Target, a B box-type domain-containing protein from Caldisphaera: MIGLNSSYVKFHSNGEKVLCDICGKKNALYKCKICKRNVCENDFYDEIGVCKICAASLCEICKTRLSVTYCQYCGKLVCTEDSIQLDNVRRICIECFKEKKYLVTKVSNEYTQGAVKLAKRIIKL

Starting nanobody: QVQLVESGGALVQPGGSLRLSCAASGFTIRFATLRWYRQAPGKEREWVAGMYKPGGQISYEDSVKGRFTISRDDARNTVYLQMNSLKPEDTAVYYCNVRLYSDYWGQGTQVTVSS

Computed backbone of the complex, before any changes:
Amino acid sequence: MIGLNSSYVKFHSNGEKVLCDICGKKNALYKCKICKRNVCENDFYDEIGVCKICAASLCEICKTRLSVTYCQYCGKLVCTEDSIQLDNVRRICIECFKEKKYLVTKVSNEYTQGAVKLAKRIIKL
Amino acid sequence: QVQLVESGGALVQPGGSLRLSCAASGFTIRFATLRWYRQAPGKEREWVAGMYKPGGQISYEDSVKGRFTISRDDARNTVYLQMNSLKPEDTAVYYCNVRLYSDYWGQGTQVTVSS
């Protein structure tokens, strides 16, 4: 068996020809496991079972979960599990947190300092 | 052949404005996540601005928020960075990044803010 993700290649068809939702030119052969778009071979990553649009939004650390924002320091797309919340709108990825990038940025409020202290206990830094 | 070409970098006085462009060829930016980075001499490259796929969240690094605006023109396959109220600390080579599954990078365009 060549592909570990053969279950991702199933295409649902109700008897009508379905064109790729991304390119609009080729027949759809796959369904994205995240957004459910019908996509052709060129617009699908079978290793992870997602279309190229969802792939562009994946967390850059785990490569499996959708990102929720950018890391405030490095700009990587990050999911909630691979990042630490600094305030209501900002997050730092676990890689930048382990490198102590929060120390080189002015961490100016009580919430952010408390979040850093809690995160150190959780990831045992 | 995939290419990203930045343009619009120049020497400007403090308080001036520039608009950077990043033209993509060989692929469409329509569904990509778009980012701008910059690198000053002797420093690490830093993230400046990002735009998720069309209709998605736009985010900025704190020092540029309110002064810089990222935008896209899908018909021209081009990403823009409007830079207003420029400061000497904005001096850097600016890089366009387009993310699909892999990242694509331009060669960079020099912005110099000096009196």

The site combined a helical patch around target Ile53 and Ala56 with strands carrying Val68, Thr69, Tyr70 and Leu77, along with the charged Glu60, Arg90 and Lys101. Both chains are numbered sequentially, without an antibody scheme. All structures and binding outcomes here came from a prediction model, and none was measured. Each variant was made from the best design so far, the incumbent, and compared with it.

The first edit was Y101S, in CDR3, where the tyrosine lay against target Tyr45, Ile48 and Ala55. Predicted affinity was essentially unchanged, and the starting design stayed. Serine kept only the Tyr45 contact, suggesting that the ring contributed little.

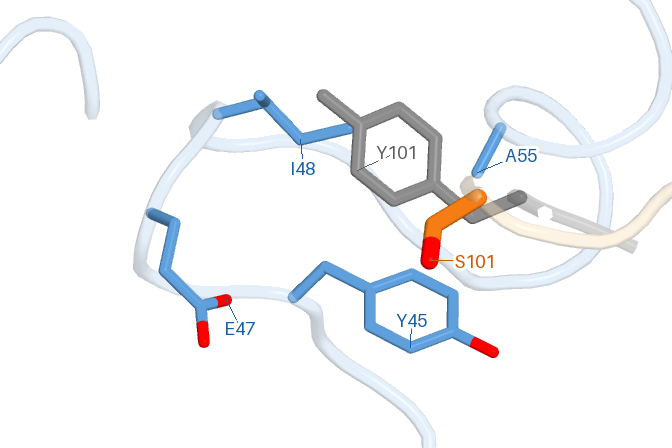
Y101S beside target Tyr45, Ile48 and Ala55, with the old side chain gray, the new one orange and target residues blue. Dashes in these pictures mark polar contacts in a single prediction; some don't hold up in repeat predictions, and the text doesn't count them.

Next came G50L+Y52W+R99E+Y101L. In CDR2, Gly50 grazed target Tyr70, while Tyr52 touched Thr69, Tyr70 and Leu77. In CDR3, Arg99 formed a salt bridge with target Glu60, and Tyr101 lay as before. The variant was predicted to bind far worse and had no reliable pose. Glutamate might have been repelled by Glu60, but no edit could be singled out.

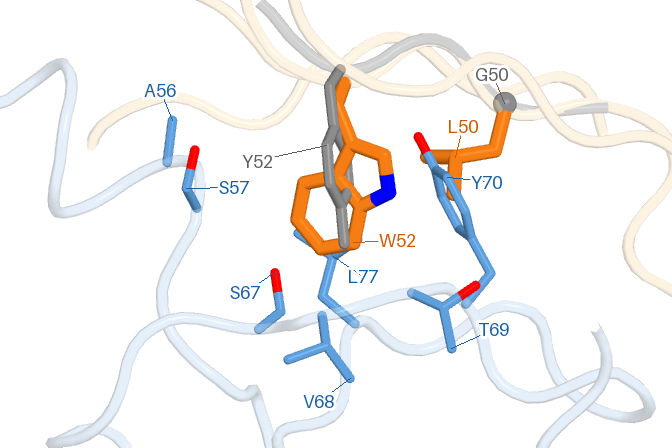
Y52W and G50L near target Thr69, Tyr70 and Leu77, with the variant laid onto the earlier pose.

G50Q changed only the glycine beside target Tyr70. Predicted affinity fell sharply, and the model could not place the binder with confidence. There was probably little room for a side chain here.

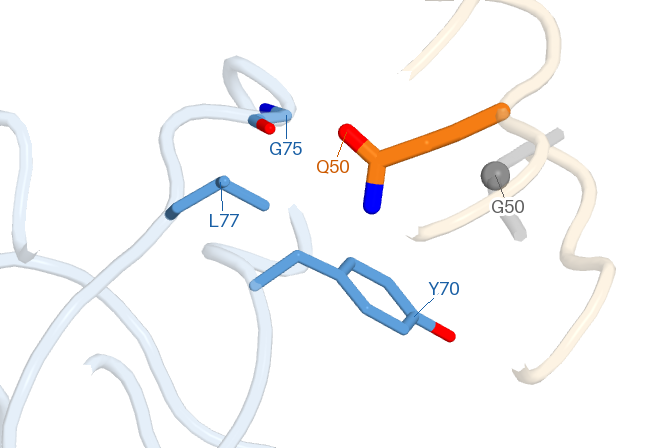
G50Q with target Tyr70, Gly75 and Leu77.

R35N replaced a CDR1 arginine that paired with target Glu60, leaned on Tyr70 and hydrogen-bonded to the Gly75 backbone. It came out far behind in the prediction, with no dependable pose. Short, neutral asparagine presumably lacked the reach and charge to serve both polar partners.

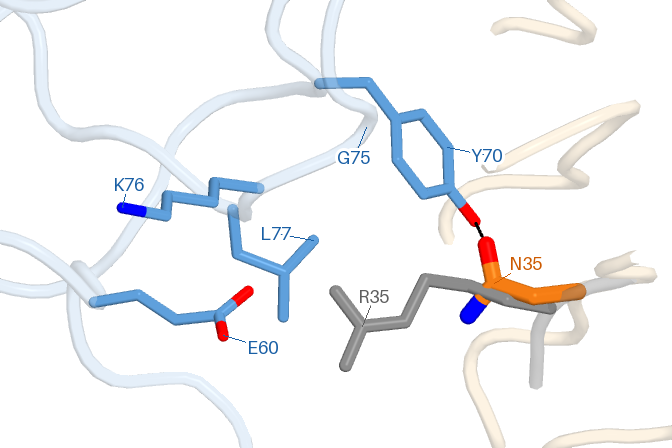
R35N among target Glu60, Tyr70 and Gly75.

F31L+R35I+G50S+M51L altered Arg35 and Gly50 together with Phe31, which rested on target Ile22 and Ile53, and Met51, whose backbone bonded to target Tyr70. Predicted binding was much weaker and the pose uncertain. Losing Arg35 might have been enough, so the other edits could not be judged.

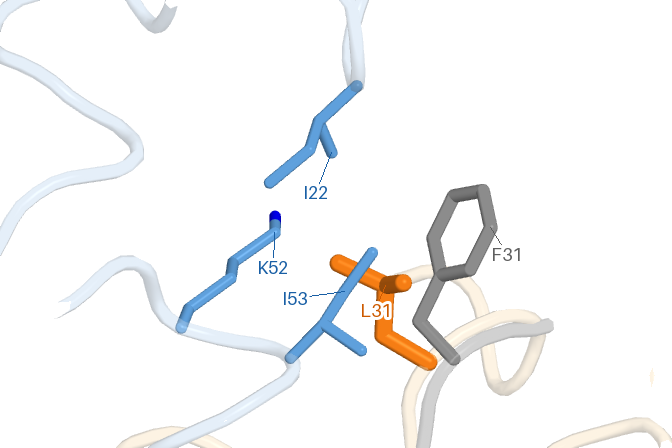
F31L near target Ile22, Lys52 and Ile53, with the variant laid onto the earlier pose.

A32G+R35E+Y52T+Y101G changed Ala32, which brushed target Ala56, plus the Glu60 partner Arg35 and the tyrosines facing the target's strands and Tyr45. It was predicted to bind far worse, and no convincing complex formed. Reversing the charge opposite Glu60 was one plausible cause.

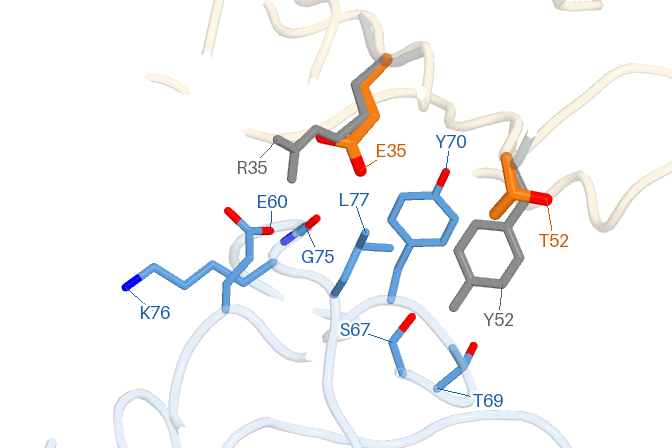
Y52T and R35E near target Glu60, Thr69 and Tyr70, with the variant laid onto the earlier pose.

G55L gave a side chain to a CDR2 position that had no lasting contact with the target. Predicted affinity increased greatly, and this variant became the incumbent. Leucine settled against target Val68, Thr69 and Leu77, probably burying exposed nonpolar surface. Elsewhere, binder Tyr52 gained a hydrogen bond to the target's Gly75 backbone and Pro54 reached target Ser57, while binder Thr33 and Arg35 lost contact with Tyr70.

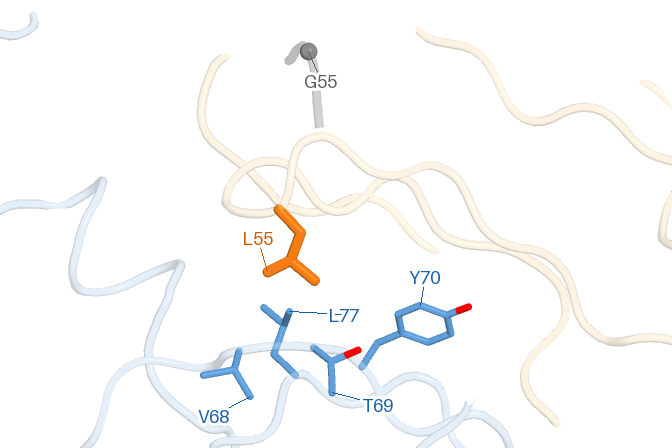
G55L with target Val68, Thr69 and Leu77, with the old binder laid onto the new pose.

T28I+R35Y+R99E+Y101M followed. Thr28 skimmed target Lys52, both arginines paired with target Glu60, and Tyr101 touched the patch around Tyr45, now with a hydrogen bond to Glu47. The variant fell far behind in the prediction and lacked a trustworthy pose. Glu60 had lost its positive partners and been offered an acid, a likely contributor.

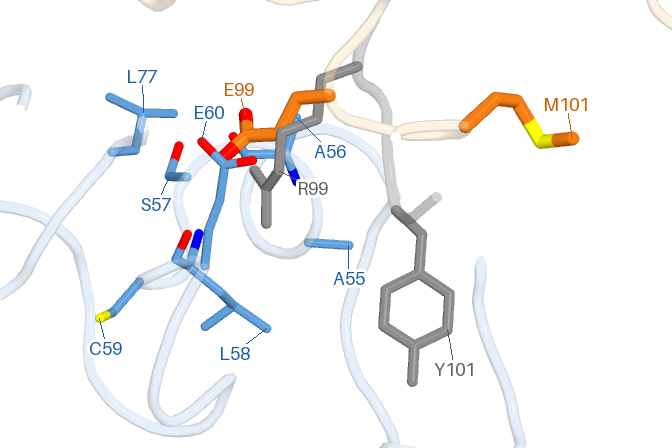
R99E and Y101M near target Ala55, Ala56 and Glu60, with the variant laid onto the earlier pose.

L100G removed a CDR3 side chain that made only glancing contact with target Tyr45, Ala55 and Ala56. It was predicted to bind better and was carried forward alongside Leu55. Glycine still brushed the alanines, so the contacts did not explain the gain. A more accommodating loop backbone was one possibility.

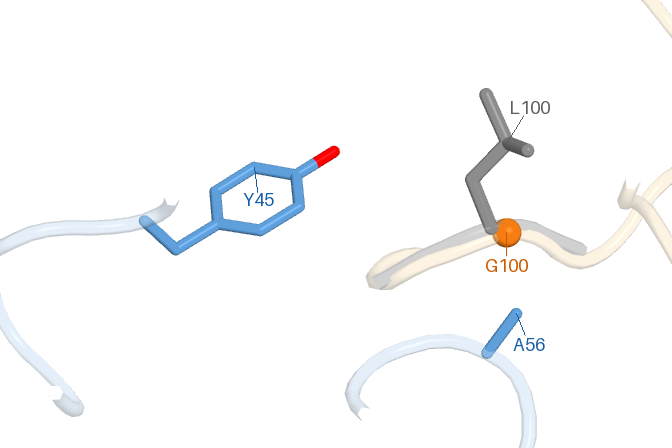
L100G beside target Tyr45 and Ala56.

S59I replaced a CDR2 serine that touched target Tyr70 and hydrogen-bonded to it. Predicted affinity decreased steeply. Isoleucine still met Tyr70 but lost the bond, and binder Leu55 came away from target Val68, Thr69 and Leu77. The branched side chain may have disturbed how the loop sat.

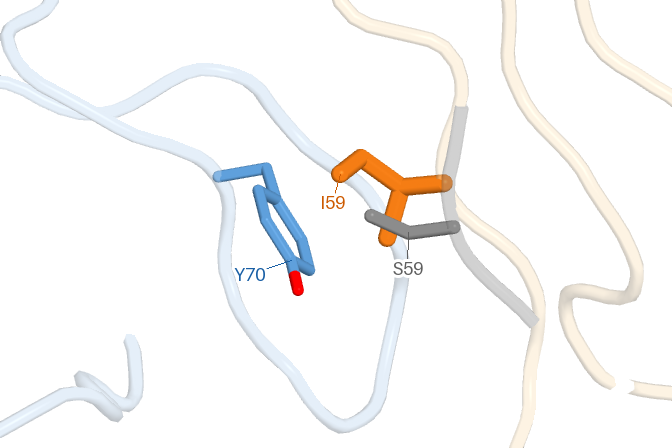
S59I next to target Tyr70.

F31Y added a hydroxyl to the CDR1 ring lying against target Ile22, Lys52 and Ile53. It came out about level in the prediction and was not kept. Tyrosine preserved those contacts and bonded to the Ile22 backbone, perhaps gaining no more than it gave up in bonds to water.

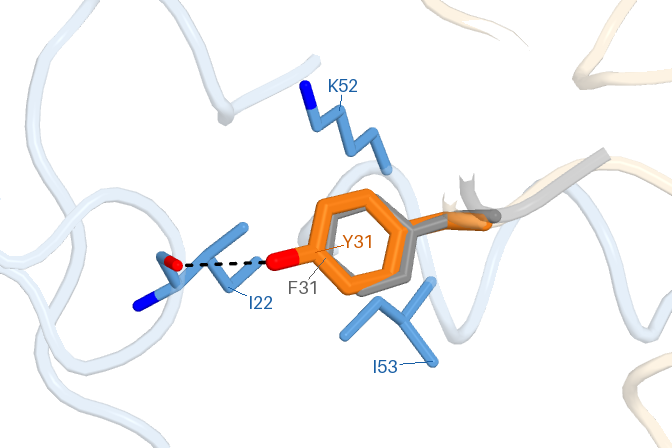
F31Y with target Ile22, Lys52 and Ile53.

L55G took away the leucine covering target Val68, Thr69 and Leu77. The variant was predicted to bind worse. Glycine made no persistent contact, and new contacts from binder Thr33 to target Ala56 and Leu77 apparently did not compensate. This supported the value of a side chain at position 55.

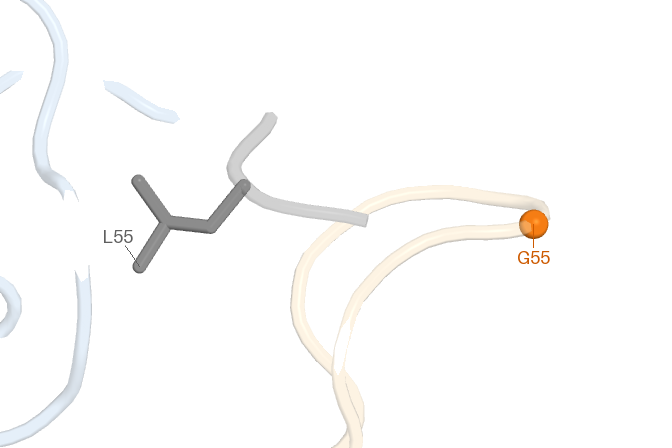
L55G, with the old binder laid onto the new pose and no target residue close enough to draw.

L55F offered the same target patch an aromatic ring in place of leucine. Predicted affinity hardly moved, so leucine stayed. Phenylalanine kept the contacts and reached target Ser67, while binder Arg99 lost its bonds to the target's Ala56 and Leu58 backbone. Either hydrophobic shape seemed adequate.

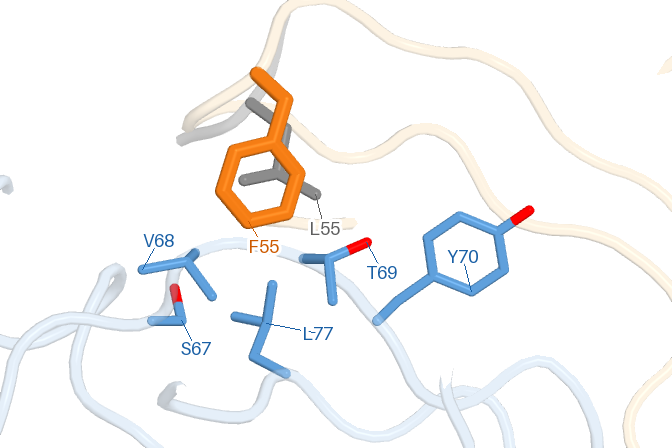
L55F with target Ser67, Val68, Thr69 and Leu77.

T28D+R35H+S59W+G100W changed Thr28 near target Lys52, Arg35 at Glu60, Ser59 at Tyr70 and Gly100 beside Ala55 and Ala56. Predicted binding was far poorer, with no settled pose. Mostly neutral histidine was probably a weak substitute for arginine, and the tryptophans may have added crowding.

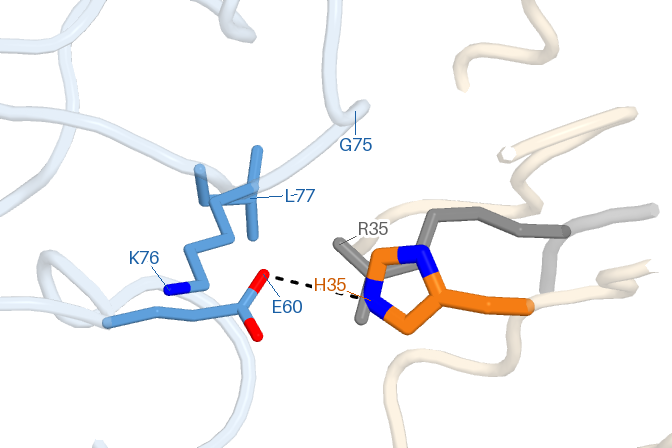
R35H near target Glu60, Gly75 and Leu77.

S59Y put a ring in place of the serine bonded to target Tyr70. It came out behind in the prediction. Contact with Tyr70 survived without the hydrogen bond, but binder Leu55 left target Val68 and Thr69, and Pro54 left target Ser57. As with isoleucine, the loop appeared to shift. Size alone could not explain the penalty, since the larger tyrosine cost less.

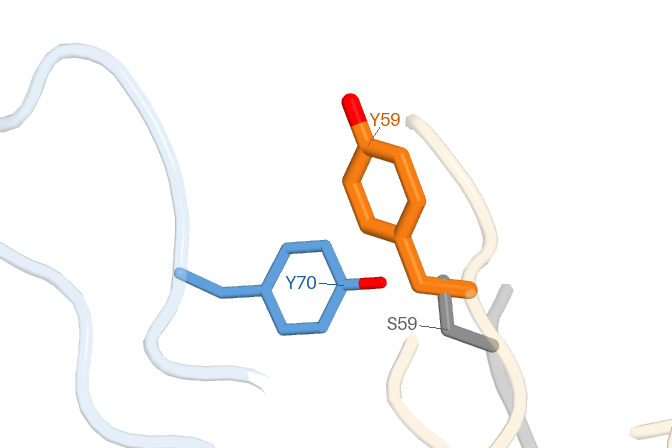
S59Y next to target Tyr70.

R35T+S59R+R99N+Y101W replaced both partners of target Glu60, the serine at Tyr70 and the tyrosine against Tyr45, Ile48 and Ala55. Predicted affinity dropped heavily, and the binder took a different pose. Thr35 and Arg59 held no consistent contacts, Asn99 only grazed target Ala56, and Trp101 moved to target Lys52 and Ile53. Several anchors had gone at once, leaving individual effects unclear.

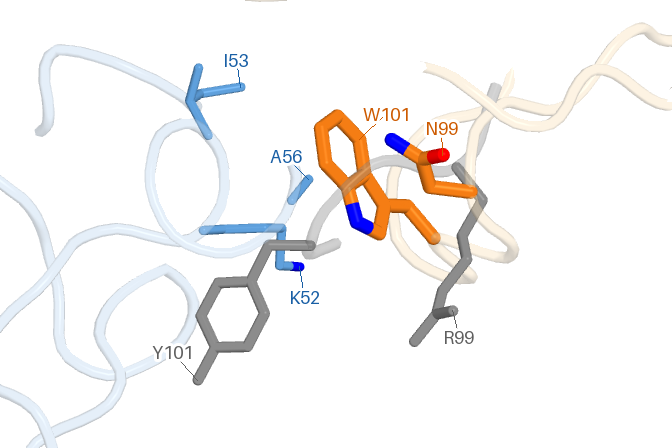
Y101W and R99N near target Lys52, Ile53 and Ala56, with the old binder laid onto the new pose.

In F31Y+Y52N+Q57L+R99L, Phe31 had rested on target Ile22, Lys52 and Ile53, and Tyr52 on Tyr70, Gly75 and Leu77. Binder Gln57 had just reached Tyr70, while Arg99 had bonded to Glu60 and the Ala56 and Leu58 backbone. The variant was predicted to bind better and became the incumbent.

Tyr31 stayed on the target isoleucines. Asn52 hydrogen-bonded to target Ser57 and, through its backbone, to Tyr70. Binder Leu57 covered target Val68, Thr69 and Tyr70, taking over the first two from Leu55, and Thr33 regained Tyr70 and Leu77. Leu99 touched Glu60 without a salt bridge, so that charge was evidently dispensable in this setting, with Arg35 still present. Better coverage of the strands may have helped, but only F31Y had been tried alone, with no clear effect.

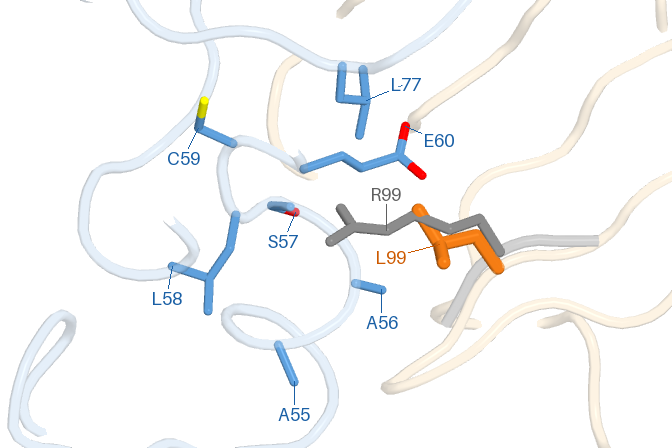
R99L near target Ala56, Leu58 and Glu60.

T28S shortened a CDR1 threonine that by then had no regular target contact. The prediction was much the same, and the incumbent stood. Serine likewise stayed clear of the target.

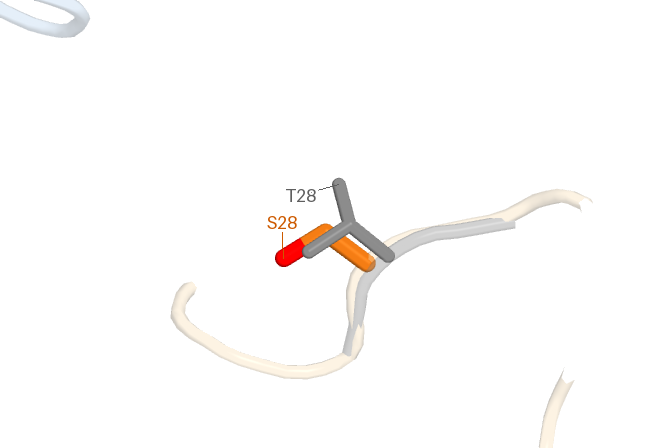
T28S, with no target residue close enough to draw.

The best design overall carried F31Y+Y52N+G55L+Q57L+R99L+L100G. It had a confidently modelled interface and was predicted to bind far better than the start.

Final nanobody: QVQLVESGGALVQPGGSLRLSCAASGFTIRYATLRWYRQAPGKEREWVAGMNKPLGLISYEDSVKGRFTISRDDARNTVYLQMNSLKPEDTAVYYCNVLGYSDYWGQGTQVTVSS

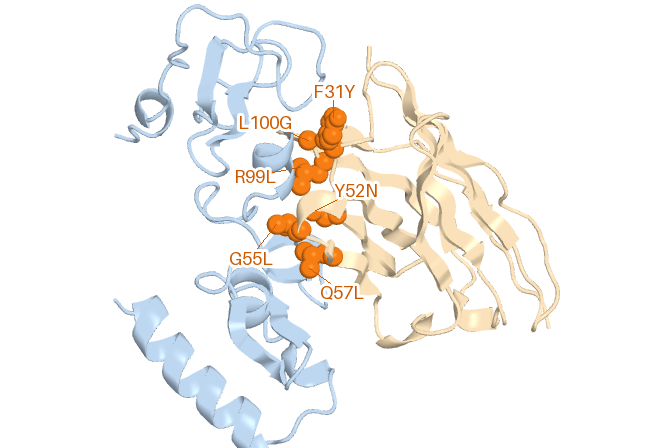
The final complex, with the target pale blue, the binder pale orange and side chains that differ from the start as orange spheres.

For this target, the predictions favored arginine at binder position 35, reaching both Glu60 and the Gly75 backbone, and hydrophobic side chains in CDR2. Leucine or phenylalanine served at 55. In the final design, binder Leu57 covered target Val68, Thr69 and Tyr70, with Leu55 against target Ser57 and Ser67, although Leu57 and Asn52 were only tested in combination. Either phenylalanine or tyrosine at 31 suited target Ile22 and Ile53. The unedited framework also contributed contacts, with Trp47 against target Tyr70 and salt bridges from binder Glu44 and Asp62 to target Lys101 and Arg90.

The predictions also favored small residues near the target: glycine at binder positions 50 and 100, and serine at 59. Position 101 tolerated serine, and 99 accepted leucine alongside other edits. They argued against replacing Arg35, enlarging Gly50 or Ser59, leaving position 55 bare and, less certainly, placing an acid opposite Glu60.